Engineer: The target is the conjugation system SOS inhibitor PsiB from Enterobacterales: MSEVCLNILTKQRVPQGVDPLIRIWSLEHWLKDLERVCGIQLLEESASRQCFILHFDAGRPSPDQVEVERTRSDSRISVTHRIPPPGIKSLSAEWWTEPEYPGILFVCRRMLMDEAVYSPAMARNMFGLLRENIDKLTGQPSCDKE

The starting minibinder is: MSEEEIEELEEELKKLLRSDLTDEKIKELEKKFEEKGVELEVEVEAGSNYWAIIVKPFKERKN

The predicted pose of the binder on its target:
Amino acid sequence: MSEVCLNILTKQRVPQGVDPLIRIWSLEHWLKDLERVCGIQLLEESASRQCFILHFDAGRPSPDQVEVERTRSDSRISVTHRIPPPGIKSLSAEWWTEPEYPGILFVCRRMLMDEAVYSPAMARNMFGLLRENIDKLTGQPSCDKE
Amino acid sequence: MSEEEIEELEEELKKLLRSDLTDEKIKELEKKFEEKGVELEVEVEAGSNYWAIIVKPFKERKN
Repeated sequence: MSEVCLNILTKQRVPQGVDPLIRIWSLEHWLKDLERVCGIQLLEESASRQCFILHFDAGRPSPDQVEVERTRSDSRISVTHRIPPPGIKSLSAEWWTEPEYPGILFVCRRMLMDEAVYSPAMARNMFGLLRENIDKLTGQPSCDKE
Repeated sequence: MSEEEIEELEEELKKLLRSDLTDEKIKELEKKFEEKGVELEVEVEAGSNYWAIIVKPFKERKN
């Protein structure tokens, strides 16, 4: 069975006055602002490192969970899944900013999976979920809500 | 693909992301990896406040 690597990279302008890495680092924002997230179990925490279990899609018969390790510097959050989602062999990411591109959040995600797991529809769904998470965590206004 | 090849691809994609994304630059990237025996499938999506690159490296073609 062949492995495939799905890479998703984005750059996105965030609202003025928002520090996106601080927002993304806050597990409280992940729990409160993302509807799919129904629980977070903190395993370890320091100023520069978090390890936690993320529970999501609670209404499904078999709710998904992942175990995540994140580390942070002033300009970068690095993410590794200790236990990735079902069907995924490896999931990692970097979130970062650069002084040359003020107000821009960069994201790089790498997913390894068996070729049989991959489909173009799955890739599009994973991209859509990433975009939604960025918008909600950085405080982008919803055009539906006023 | 080896870990080294994946890391090389990511560095090239990060460079591409910082630049203006053009068809010529995407084709140059695809050709570079084709010469290494790796066929890439690259999609680009842009909206009013974002740009994104979605890449699916295929299994190596026999040459």

All structures and effects on binding here are computational predictions, not measurements.

What does E3D/A52T/V55T do to the binder in the first round?

Analyst: Predicted binding is about the same, so the start remains the running best. On the binder's second strand, T52 adds a hydrogen bond to target T10, and T55 to target N7's backbone. Its first helix, however, loses E3's salt bridge to target R110 and E10's hydrogen bond to N7, perhaps cancelling the gains.

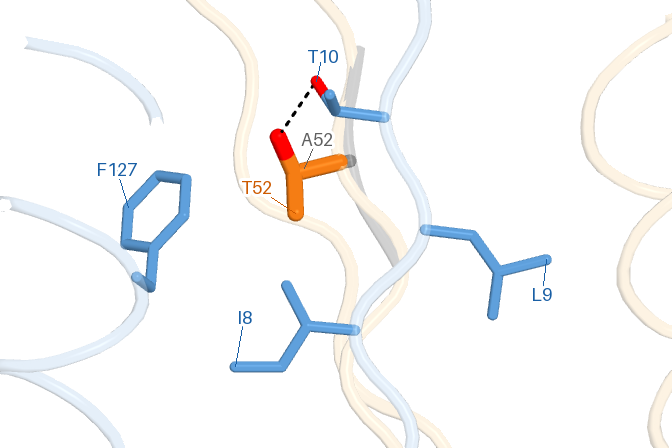
A52T near target T10 and F127, with the old side chain gray, the new orange and target residues blue. Throughout, dashed lines are the polar contacts of just the one model drawn; the description keeps to bonds found in a majority of the models.

Engineer: What about K14F/K59T?

Analyst: It is predicted to bind worse. At helix position 14, phenylalanine keeps lysine's packing against target W96 and C108 and adds L9, but cannot form the salt bridge to target E94. That loss may be responsible, since position 59 has no lasting contact either way.

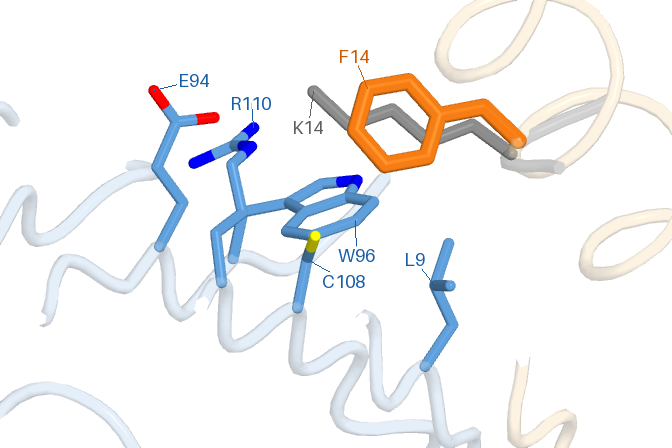
K14F near target L9, E94, W96 and C108.

Engineer: And A52I/K59G?

Analyst: This is expected to be a much weaker binder. I52 still touches target F127 but leaves T10, and binder I54 loses target I8. The branched side chain may crowd the strand, outweighing G59's new backbone hydrogen bond to target E3.

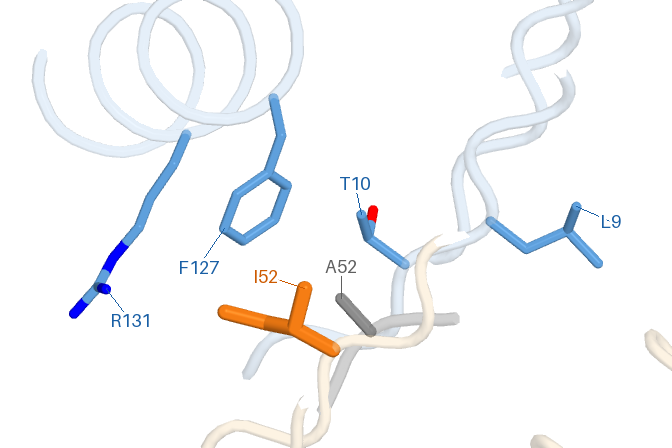
A52I near target T10 and F127.

Engineer: How does K14W/N49Y/V55L fare?

Analyst: It is predicted to bind far worse. Originally, K14 pairs with target E94, while loop residue N49 and strand residue V55 bond to the target backbone at R13 and N7. The variant cannot be placed reliably, so contacts cannot explain the result.

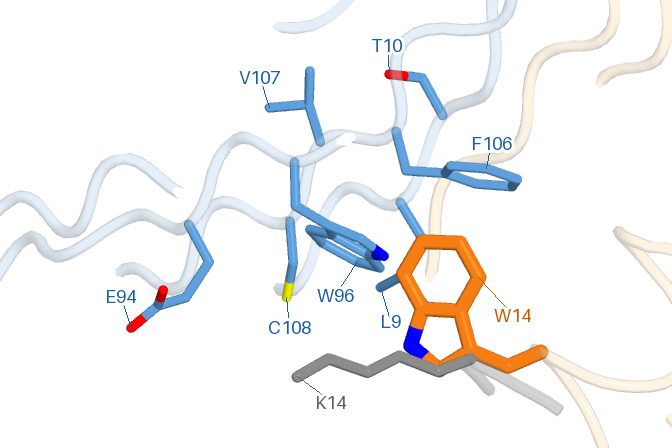
K14W with target E94, W96, F106 and C108.

Engineer: What happens with L17P/K59R?

Analyst: A far weaker binder is expected, with no dependable placement. L17 normally nestles against target L9, T10, K11 and F106, whereas K59 has no stable partner. Proline lacks a backbone amide hydrogen and could distort the helix as well as remove that packing.

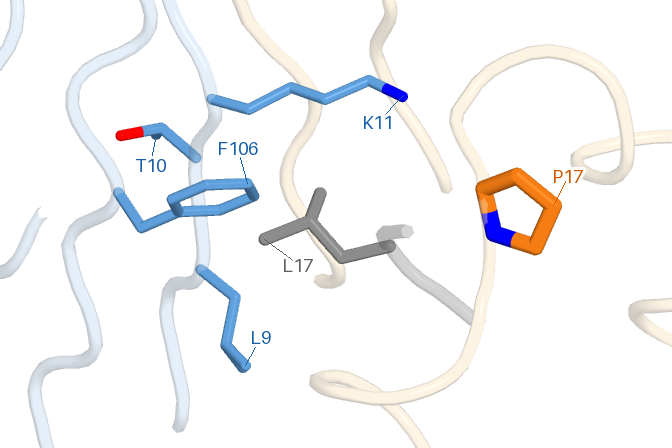
L17P laid onto the earlier pose, beside target L9, T10, K11 and F106.

Engineer: And E45N/Y50V/A52I?

Analyst: It is predicted to bind much worse. The pose shifts: V50 and I52 take over the backbone bonds to target K11 and L9 from binder residues 51 and 53. Y50's packing against target Q12 and R131 goes, as does first-strand E45's against F127. The second strand seems to slip out of register.

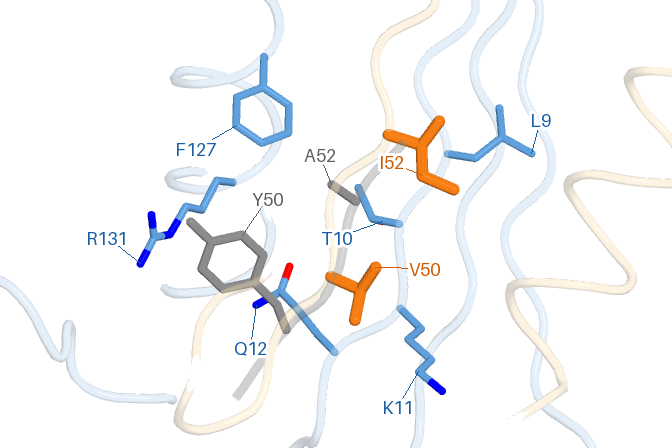
Y50V/A52I near target L9, K11, Q12 and F127.

Engineer: What does S19Q/A52L give?

Analyst: An expected weaker binder. Loop position 19 only grazes target K11, before and after. L52 abandons alanine's place against target T10 and F127 and bonds to L9's backbone, again suggesting too little room for bulk.

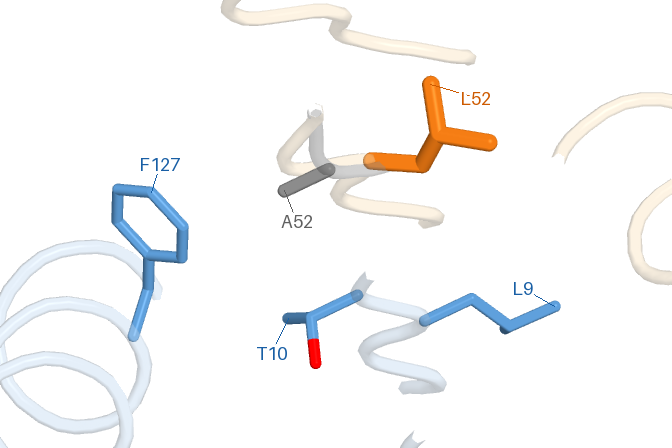
A52L near target L9, T10 and F127.

Engineer: How about K14E/V55T?

Analyst: Predicted binding is far worse. E14 still touches target W96 but loses C108 and the bridge to E94, whose charge it now shares. T55 keeps its backbone bond to target N7 and also appears in the neutral first round, so the charge reversal is the likelier cause.

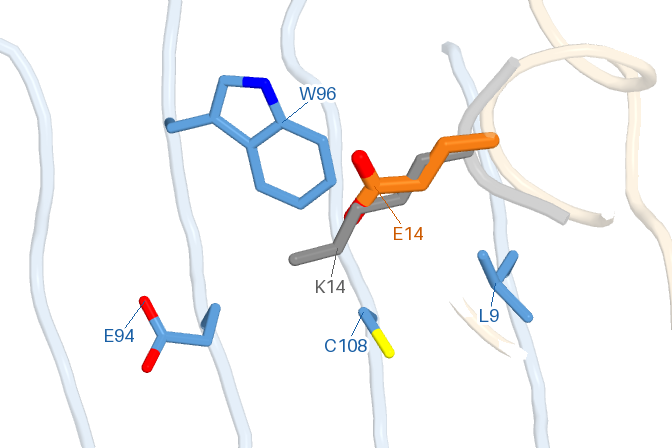
K14E near target E94, W96 and C108.

Engineer: And I6Y/V55H?

Analyst: It is predicted to bind worse. Helix position 6 trades packing against target R110 for a hydrogen bond to N7, and position 55's backbone bond moves from target N7 to C5. The binder shifts, possibly to accommodate the larger rings.

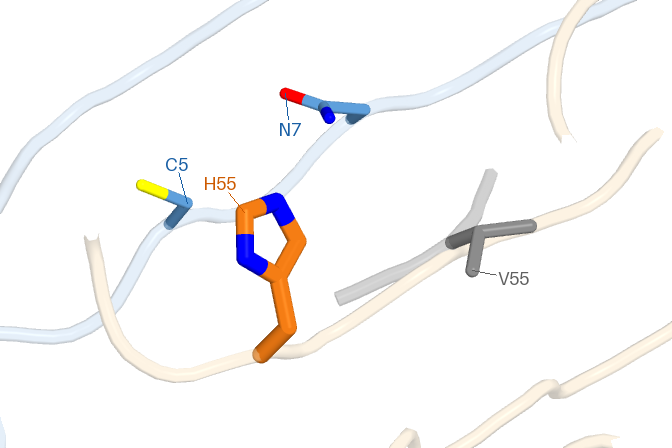
V55H near target C5 and N7, with the old binder laid onto the new pose.

Engineer: What about Y50W/W51A?

Analyst: It is expected to be a stronger binder and becomes the running best. W50 retains tyrosine's contacts with target Q12 and R131, and its broader ring also reaches F127. A51 preserves both the backbone bond and the packing with target K11, suggesting tryptophan is unnecessary there. Binder R18 also gains target F106. Neither mutation can be credited alone.

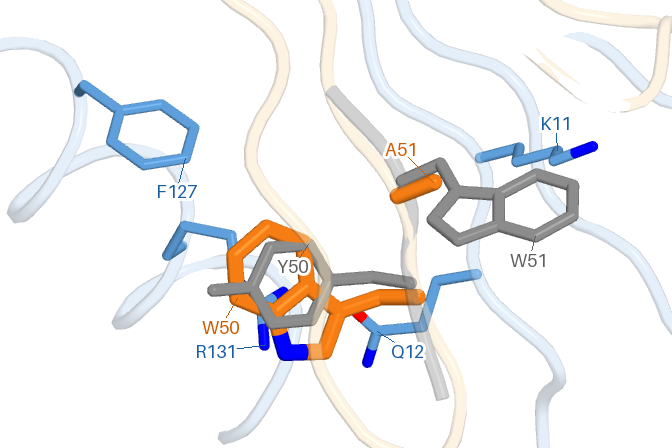
Y50W/W51A near target K11, Q12, F127 and R131.

Engineer: On that design, what does I6Q/A51D/V55H do?

Analyst: It is predicted to bind far worse. D51 adds a salt bridge to target K11 and H55 a hydrogen bond to target N7, while Q6 loses isoleucine's contact with target R110. The new polar contacts may not repay the cost of shedding water, but the cause is unclear.

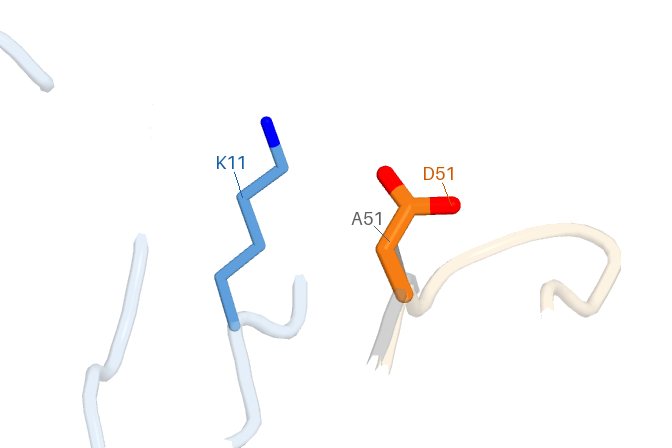
A51D beside target K11.

Engineer: And I6K/D20N/P57M?

Analyst: This is predicted to bind better, and is carried forward as the running best. M57 lies against target C5 as proline does, but adds a backbone hydrogen bond to it. Methionine has the amide hydrogen that proline lacks, so extended strand pairing is a plausible explanation, though the mutation is not isolated. K6 gives up target R110 and only brushes L112, and loop position 20 stays unengaged.

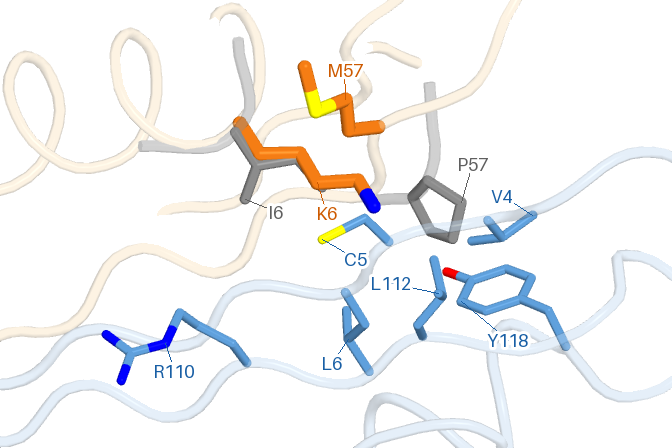
P57M/I6K near target C5, R110 and L112.

Engineer: How does M1H/K14F/F58R compare?

Analyst: It is expected to be a much weaker binder. Strand residue R58 gains a salt bridge to target E115, and H1 sheds only faint contacts. F14 again exchanges the bridge to target E94 for hydrophobic packing, and binder L17 loses target F106. Every replacement of K14 accompanies a decline, suggesting its charge matters.

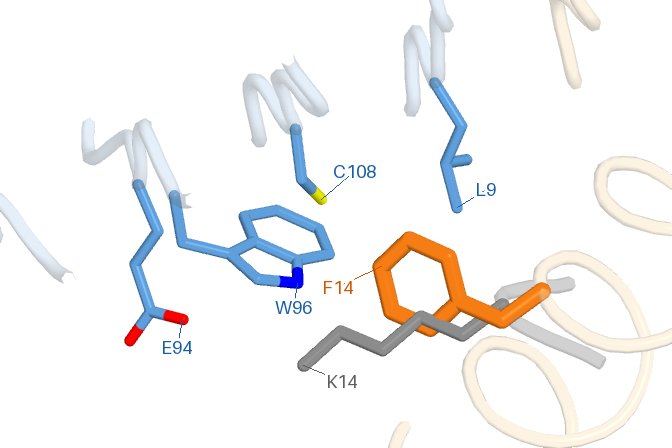
K14F near target L9, E94, W96 and C108.

Engineer: What about L9V/N49D?

Analyst: Predicted binding is essentially unchanged, and the running best stays. The binder's helix residue 9 loses only a glancing contact with target N7. D49 keeps the bond to target R13, which uses backbone atoms that either residue supplies.

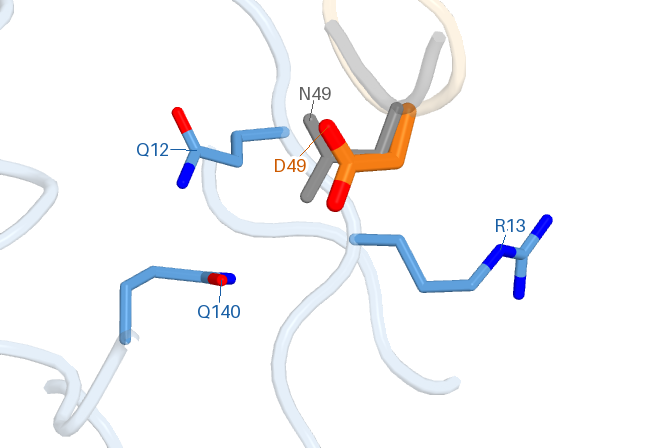
N49D near target Q12, R13 and Q140.

Engineer: And E11K/W50Y/I53L?

Analyst: It is predicted to bind about equally well, so it is not kept. The binder's helix position 11 has no persistent contact, and L53 retains the backbone bond to target L9. Y50 now touches target Q12, F127 and R131 just as tryptophan does, so either ring seems to serve alongside A51.

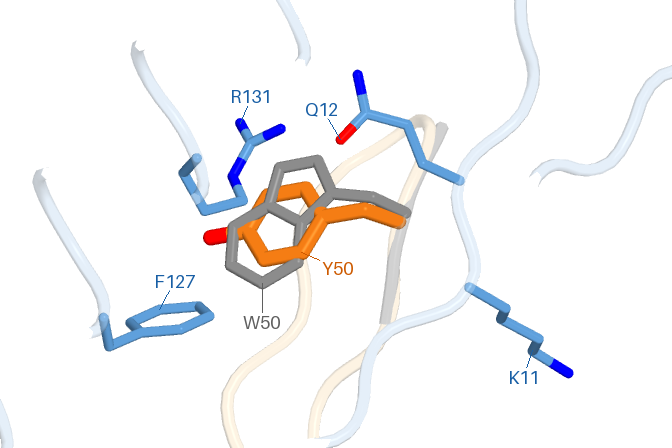
W50Y near target Q12, F127 and R131.

Engineer: What comes of E43D/A52Q/V55L?

Analyst: A far weaker binder is expected. First-strand position 43 stays out of the interface, and L55 keeps its backbone bond to target N7. Q52 only skims target T10 and F127, while binder E45 and I54 lose target F127 and I8, respectively. Crowding at 52 is again plausible.

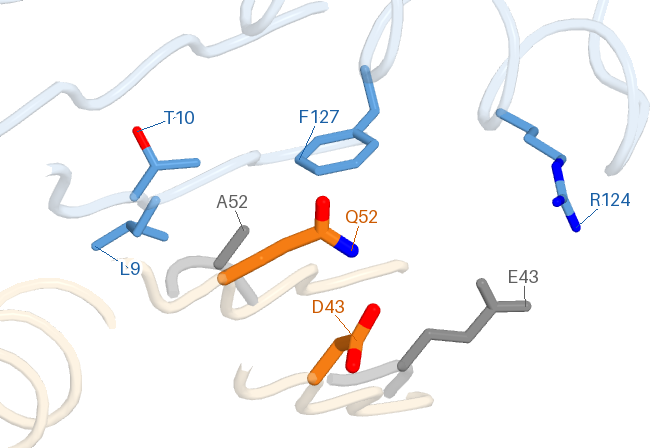
A52Q/E43D with target T10, R124 and F127.

Engineer: And N49D/K56F?

Analyst: It is predicted to bind much worse. D49 keeps its bond to target R13 and appears in an earlier neutral round, which points to K56F on the second strand. Yet phenylalanine retains lysine's contacts with target V4 and Y118 and adds L6 and A123, so the contacts do not explain the drop.

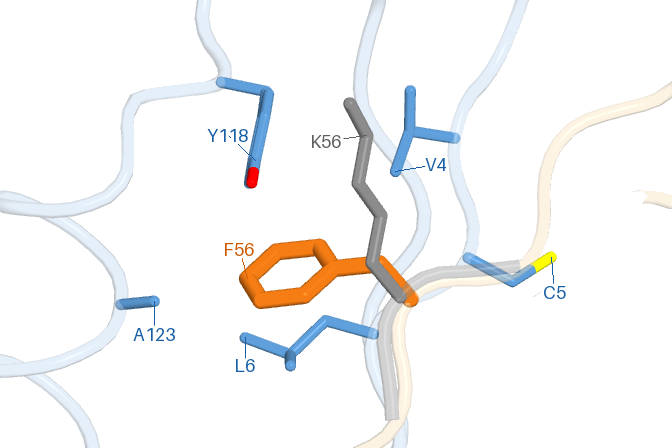
K56F near target V4, L6, Y118 and A123.

Engineer: Which design is best overall?

Analyst: The one carrying I6K/D20N/Y50W/W51A/P57M, predicted to bind far better than the start: MSEEEKEELEEELKKLLRSNLTDEKIKELEKKFEEKGVELEVEVEAGSNWAAIIVKMFKERKN

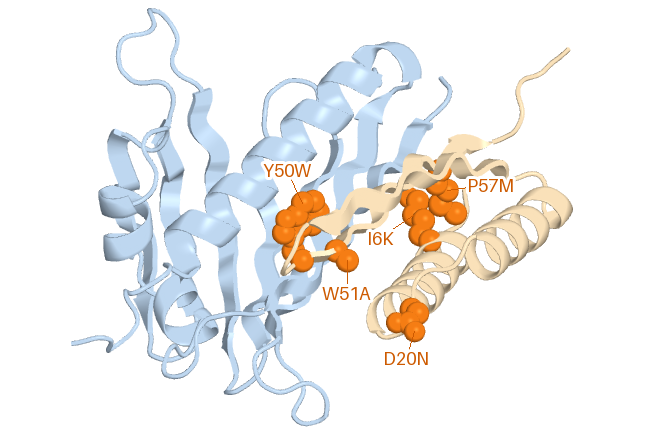
The final complex, with the target pale blue, the binder pale orange and side chains that differ from the start as orange spheres.

Engineer: What does this target want from a binder?

Analyst: The predictions favor backbone pairing from binder positions 49, 51, 53, 55 and 57 to target R13, K11, L9, N7 and C5, with methionine rather than proline at 57. Along that strand, they favor an aromatic ring at 50 near target F127, small alanines at 51 and 52, hydrophobic I54 against target I8 and F127, and lysine at 56.

On the helix, they favor leucines at 13 and 17 against target L9, with complementary charges around them: binder E10, K14 and R18 facing target R110, E94 and E98. Positions 10, 13, 18 and 54 are never varied, so their roles rest on modelled contacts alone.

Since the mutations come in groups, the cautions are inferences: avoid anything larger than threonine at 52, aromatic or acidic residues at 14, proline at 17, histidine at 55 and phenylalanine at 56.